Researcher: The surface this binder covers is a mostly helical patch of 4-carboxymuconolactone decarboxylase from Streptosporangiaceae, where hydrophobic side chains lie among charged ones.

The target sequence is: MDDPLAERRFVDVWSRPELSDRDRRLVLVGLLVAQGLDDELEIQLDAALRTGDLTPGELRAVVALVVHYAGASRGARLDRQAQDLIERTARG

The starting design, a 64-residue minibinder, is: MSPESVKEFLRILEKRPPPAASVAMAIFSLIEPGDLDTARYFIEYFKNDPEMKNILMKLVEEMQ

The two are predicted to dock like this:
């Protein structure tokens, strides 16, 4: 069934002016780390670096914040994912 | 990308759980600026979801 409200829900969640696109991505990254959804997380971070929504320095800052709260296992995994993505993106 | 295809994408997106929806939005954010090779790579996340895979590939094709 077509839902004529699909565009409206997109606006209600993804376009609220109180948060930038970048702010929304940061919240999502935190949630994906907490849920242990590593494949989805890697795709978000790769897209963020490629689009310029996050610089490598900003990604490192996100890692530092999240590692402090996420626990050792998830923090170490996020750190490895972020470092690997930064190196791959720098090579082009 | 045609407005019709974008509306179809949003309709399909709404019916997906949040983790999958977040991946679809990430892919969409790559298609818009034309990073189509990266988009195709990530579309394989939906290899077992032909409805989402097909609409994302249609969006890629419209950008070529």

Modeller: Every structure and binding change here is computed by a model, and none is measured in the lab.

Researcher: I'm tempted to drop the pair E14Q and S22T. Would that mean missing a better binder?

Modeller: No, predicted binding is about the same. The mutations sit in binder helices 1 and 2, respectively. The model cannot place the binder reliably with or without them, so there are no contacts to compare. The start remains the working design.

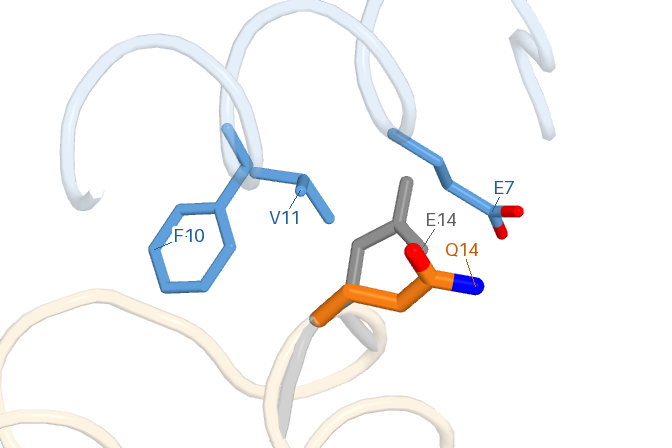
E14Q near target Glu7, Phe10 and Val11, with the old binder laid onto the new pose; close-ups show the old side chain gray, the new one orange and target residues blue. Throughout, dashed lines are the polar contacts of just the one model drawn; the discussion ignores those that don't recur across predictions.

Researcher: What consequence does S22M have for binding?

Modeller: Essentially none is predicted. Methionine offers a longer, hydrophobic side chain on helix 2, but the binder's placement stays uncertain, so this step says little about what the position prefers. Ser22 stays.

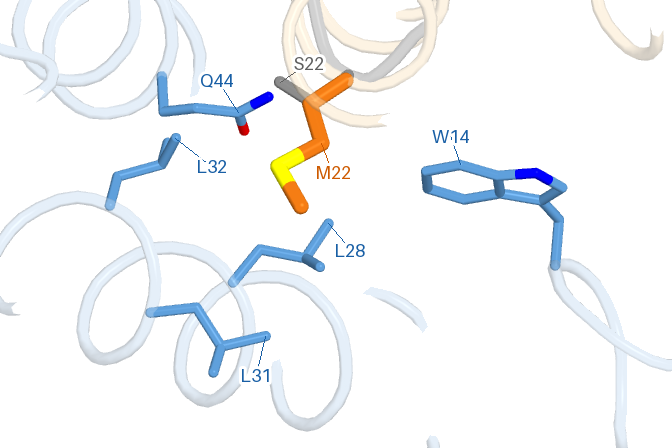
S22M with target Trp14, Leu28, Leu31, Leu32 and Gln44.

Researcher: Would ordering V23T with S29E give me a better binder than I have now?

Modeller: Yes, a far better one by prediction. The binder now takes a defined pose, with both helix 2 mutations at the interface. Thr23 rests against target Ile43, and Glu29 supplies a negative charge, which serine lacks, for a salt bridge with target Arg25. Either or both could account for the gain, and both enter the working design.

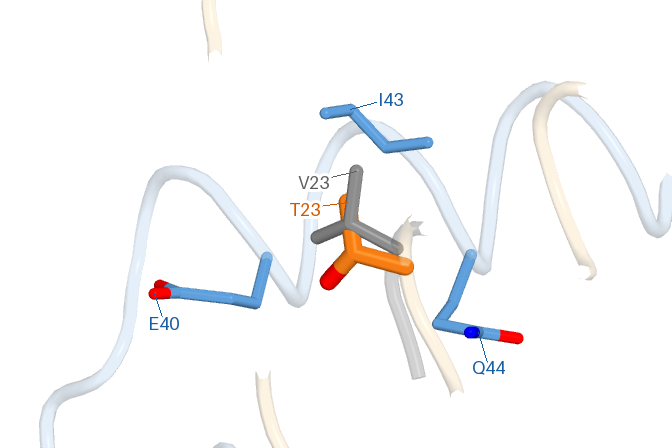
V23T with target Glu40, Ile43 and Gln44.

Researcher: True or false: S22W would outperform the working design.

Modeller: False, it is predicted to do far worse. Binder Ser22 nestles against target Phe10 and Trp14, with a backbone hydrogen bond to target Gln44. With tryptophan there, the model no longer settles on a pose, probably because the large ring has too little room. Ser22 stays.

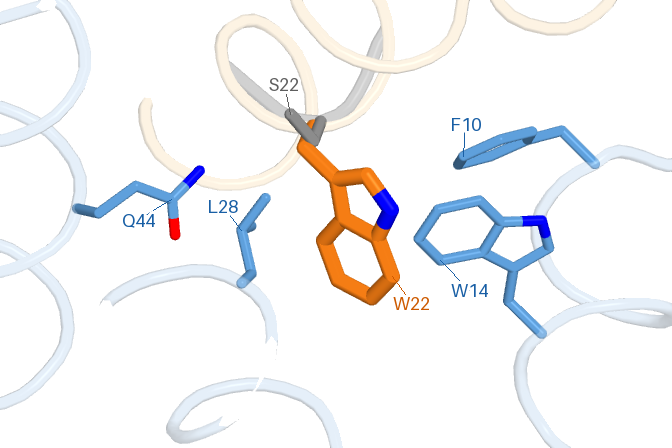
S22W with target Phe10, Trp14, Leu28 and Gln44.

Researcher: If I drop L30K from the panel, do I miss a better binder?

Modeller: No, drop it; predicted binding falls sharply. Leu30, on binder helix 2, lies against target Ala47 and Arg50, whereas the lysine variant has no dependable placement. Replacing a hydrophobic contact with a positive charge beside an arginine is the likely problem.

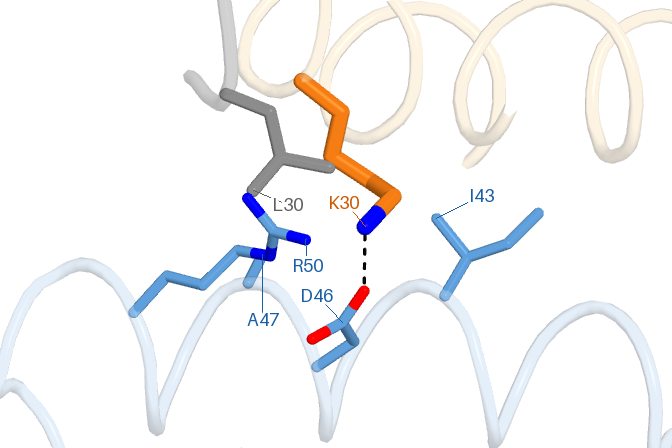
L30K with target Ile43, Asp46, Ala47 and Arg50.

Researcher: What does F42Y do to binding?

Modeller: Predicted binding becomes much stronger. Phe42, on binder helix 3, contacts target Ile43 and Asp46. Tyrosine keeps that packing, extends it to target Glu42, and hydrogen-bonds to both Glu42 and Asp46. Binder Ala26 also gains contact with target Ile43. A ring tipped with a hydroxyl seems well suited to a hydrophobic spot edged by acids. Tyr42 is carried forward.

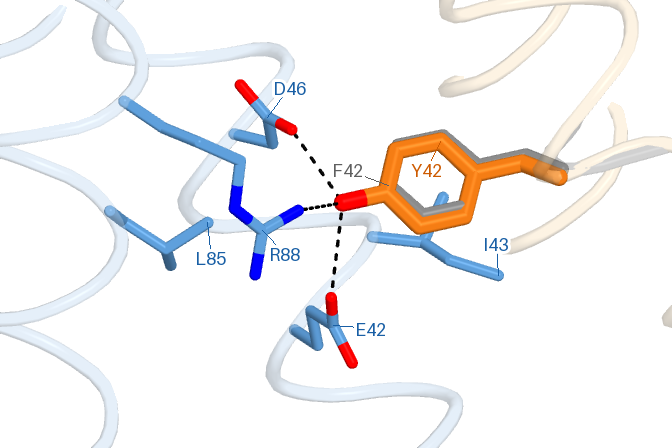
F42Y with target Glu42, Ile43, Asp46, Leu85 and Arg88.

Researcher: Would ordering Y42L together with Y45R get me a better binder?

Modeller: No, a far worse one in the model. On binder helix 3, Leu42 touches target Ile43, Asp46 and Ala47 but lacks tyrosine's hydrogen bonds. Binder Arg45 still meets target Ile43, while trading Tyr45's hydrogen bond to target Glu40 for a salt bridge with target Glu42.

The pose also shifts: binder Pro19 reaches target Leu37, but binder Ala26 leaves target Ile43 and Gln44, and binder Glu29 parts from target Arg25. This step cannot separate the two mutations, and neither is kept.

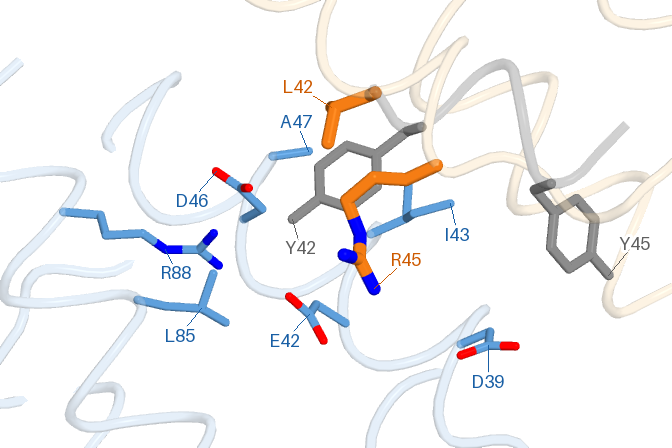
Y42L and Y45R with target Asp39, Glu42, Ile43, Asp46 and Ala47.

Researcher: True or false: A26V would beat the working design.

Modeller: False, its computed binding is far weaker. Valine on helix 2 touches target Ile43 and Gln44 just as alanine does, but its neighbours change partners. Binder Ser22 loses its backbone hydrogen bond to target Gln44, Glu29 its bridge to target Arg25, and Leu30 its contact with target Arg50. New contacts with target Trp14 and Leu37 do not compensate. The branched side chain probably disturbs how the helix sits, and Ala26 stays.

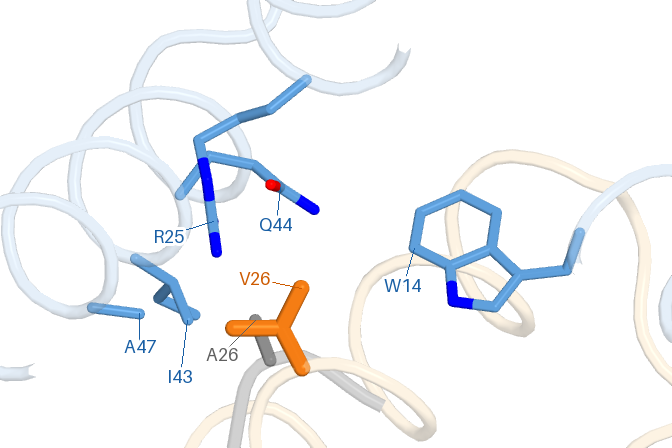
A26V with target Trp14, Arg25, Ile43, Gln44 and Ala47.

Researcher: I'm inclined to leave out T38Q. Would I be passing up a better binder?

Modeller: No, leave it out; predicted binding declines. Thr38, on binder helix 3, leans on target Arg50, while glutamine only grazes target Asp46 and Arg88. The compact threonine may fit this spot better than a longer, flexible side chain.

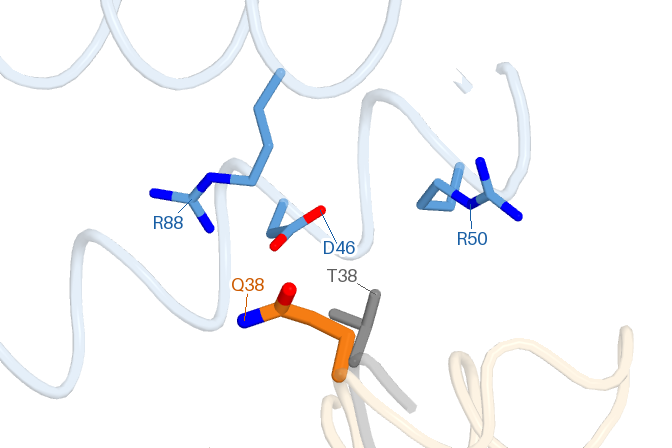
T38Q with target Asp46, Arg50 and Arg88.

Researcher: How does Y45K affect binding?

Modeller: It becomes much weaker in the prediction. Binder Tyr45 lies against target Glu40 and Ile43 and hydrogen-bonds to that glutamate. Lysine exchanges all this for a salt bridge with target Asp39, and binder Ala26 loses target Ile43 and Gln44. The charge pair apparently cannot repay the lost packing, so Tyr45 stays.

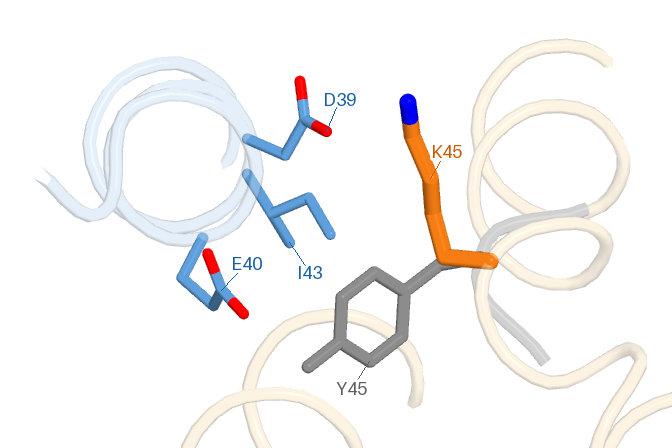
Y45K with target Asp39, Glu40 and Ile43.

Researcher: Would I get a better binder by ordering L13Y with Y42K?

Modeller: No, the expectation is a far worse one. Leu13, on binder helix 1, touches target Phe10, and binder Tyr42 bonds to target Glu42 and Asp46. With both replaced, no reliable pose emerges. Added bulk at the first position or the missing ring at the second could be responsible. Neither mutation is kept.

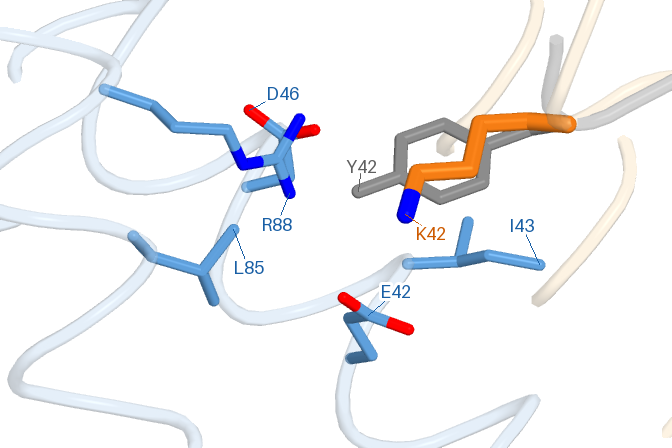
Y42K with target Glu42, Ile43, Asp46, Leu85 and Arg88.

Researcher: True or false: E14R would bind better than the working design.

Modeller: False, it is predicted to fall far short. Glu14, on binder helix 1, rests on target Phe10 and hydrogen-bonds to the backbone of Phe10 and Val11. Arginine merely brushes target Glu7 and Val11, and binder Ala21 loses target Phe10. A carboxylate can accept hydrogen bonds from backbone amides and arginine's side chain cannot, which may explain the drop. Glu14 stays.

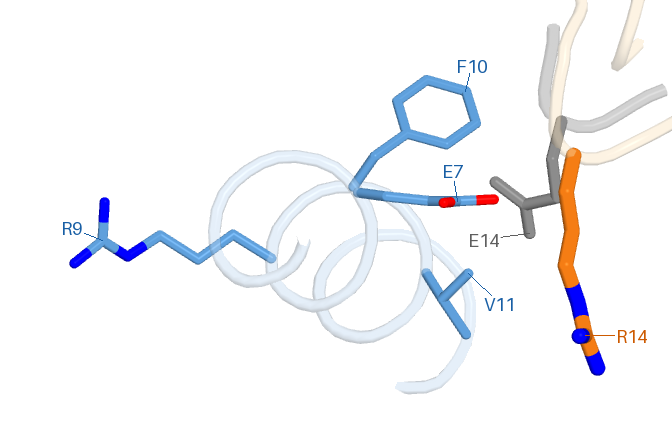
E14R with target Glu7, Arg9, Phe10 and Val11.

Researcher: Would dropping P19I cost me a better binder?

Modeller: Yes, keep it; predicted binding improves. Pro19, early in binder helix 2, has no consistent contact with the target. Isoleucine reaches target Leu32 and Glu40, although binder Ser22 loses touch with target Trp14. The added hydrophobic packing plausibly outweighs that loss. Ile19 joins the working design.

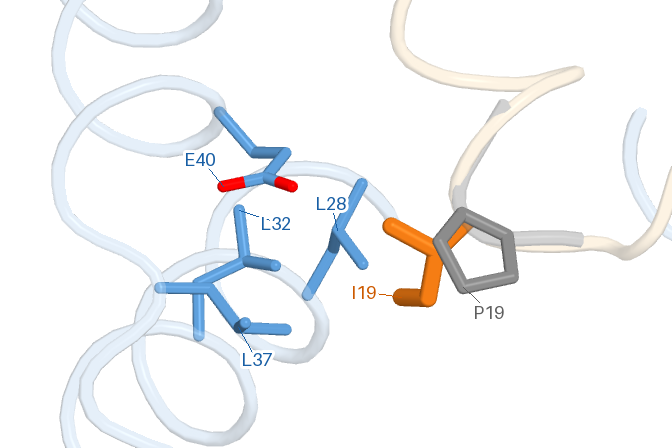
P19I with target Leu28, Leu32, Leu37 and Glu40.

Researcher: What is the consequence of E14V?

Modeller: Modelled binding weakens. Valine contacts target Glu7 and Phe10, but gives up glutamate's packing against target Arg9 and its hydrogen bonds to the target backbone. Binder Leu13 and Met25 pick up target Trp14, with Met25 leaving target Phe10. Nonpolar contact seems a poor substitute for those bonds, and Glu14 is retained.

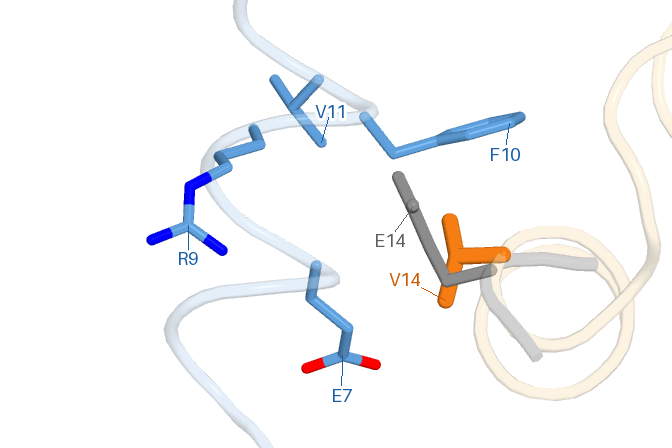
E14V with target Glu7, Arg9, Phe10 and Val11.

Researcher: Would ordering D35L improve on what I have?

Modeller: No, it is predicted to be an equivalent binder. Asp35, in a binder loop, both touches target Arg50 and forms a salt bridge with it. Leucine keeps only the packing, which suggests that the bridge adds little or that hydrophobic contact makes up for it. The working design keeps Asp35.

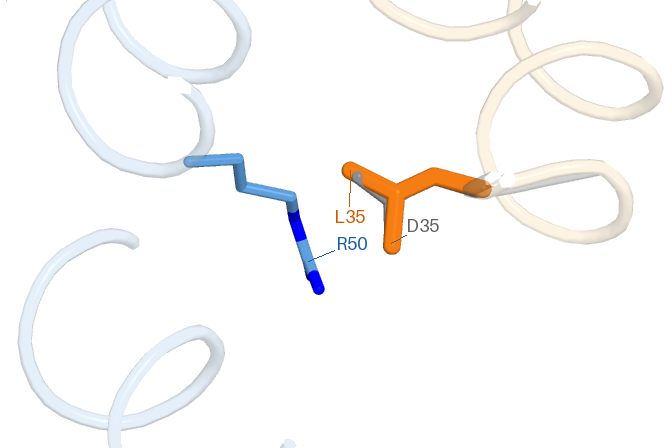
D35L with target Arg50.

Researcher: True or false: Y45R alone would outperform the working design.

Modeller: False, the two roughly tie in the prediction. Binder Tyr45 lies against target Asp39, Glu40 and Ile43, with a hydrogen bond to Glu40. Arginine keeps contact with target Asp39, hydrogen-bonds to its backbone and forms a salt bridge with target Glu42, while binder Ile19 gains target Leu37. That looks like a fairer exchange than lysine offers.

It also points to Y42L as the costly half of the earlier pair, though both comparisons are clouded because Ile19 is now present. Tyr45 stays.

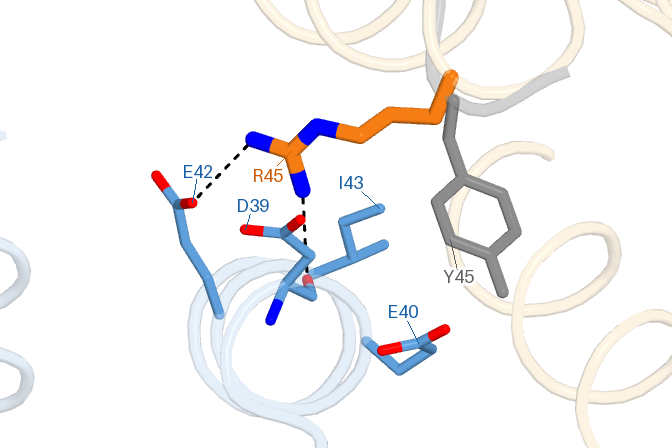
Y45R with target Asp39, Glu40, Glu42 and Ile43.

Researcher: I'm tempted to skip E14A. Would I miss a better binder?

Modeller: No, skip it; computed binding declines. Alanine touches only target Glu7, losing glutamate's contacts with target Arg9, Phe10 and Val11, although binder Ile19 gains target Leu37. As with arginine and valine, the missing hydrogen bonds to the target backbone are the likely cause.

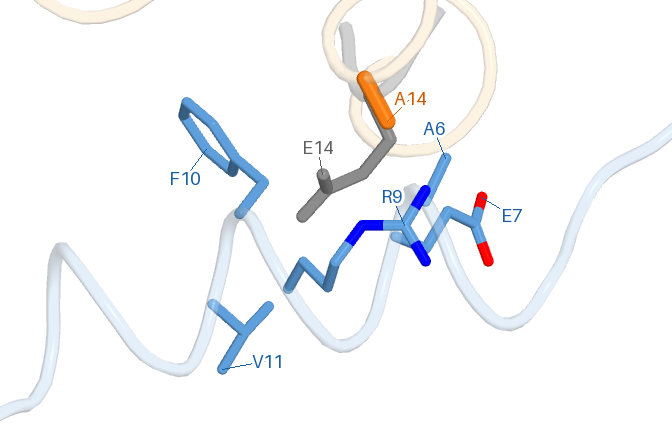
E14A with target Ala6, Glu7, Arg9, Phe10 and Val11.

Researcher: Which design is best overall?

Modeller: The one carrying P19I, V23T, S29E and F42Y. Its interface is modelled with confidence, and its predicted binding is far better than the start's.

Its sequence is: MSPESVKEFLRILEKRPPIAASTAMAIFELIEPGDLDTARYYIEYFKNDPEMKNILMKLVEEMQ

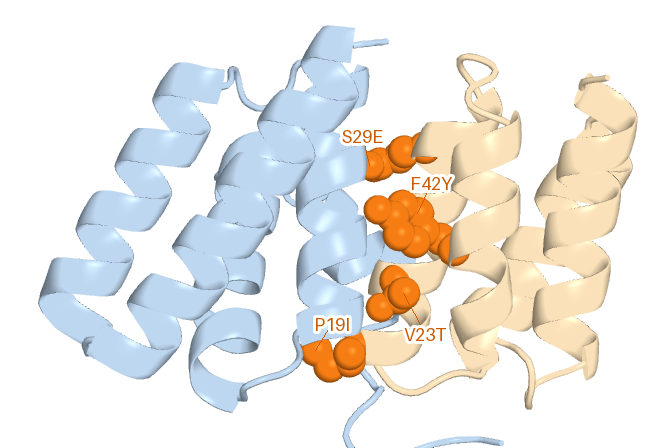
The whole final complex, with the target pale blue, the binder pale orange and the side chains that differ from the start as orange spheres.

Researcher: What does this target want from a binder?

Modeller: The predictions favor a closely seated helix 2, with small residues at binder positions 22 and 26 beside target Gln44. Around them they favor hydrophobic Ile19 against target Leu32 and Leu30 against target Ala47 and Arg50. Binder Thr23 on target Ile43 and binder Glu29 opposite target Arg25 are supported as a pair.

On the other helices, they favor hydrogen bonds combined with packing: binder Glu14 at the backbone of target Phe10 and Val11, and binder Tyr42 across target Glu42, Ile43 and Asp46. Binder position 45 accepts tyrosine or arginine, and position 35 aspartate or leucine.

The substitutions to avoid in the binder, by these predictions, are tryptophan at 22, valine at 26, lysine at 30 or 45, glutamine at 38, and arginine, valine or alanine at 14. Both paired changes that remove Tyr42 also fare poorly. Even on this charged surface, a new salt bridge seems worthwhile only if the surrounding fit survives.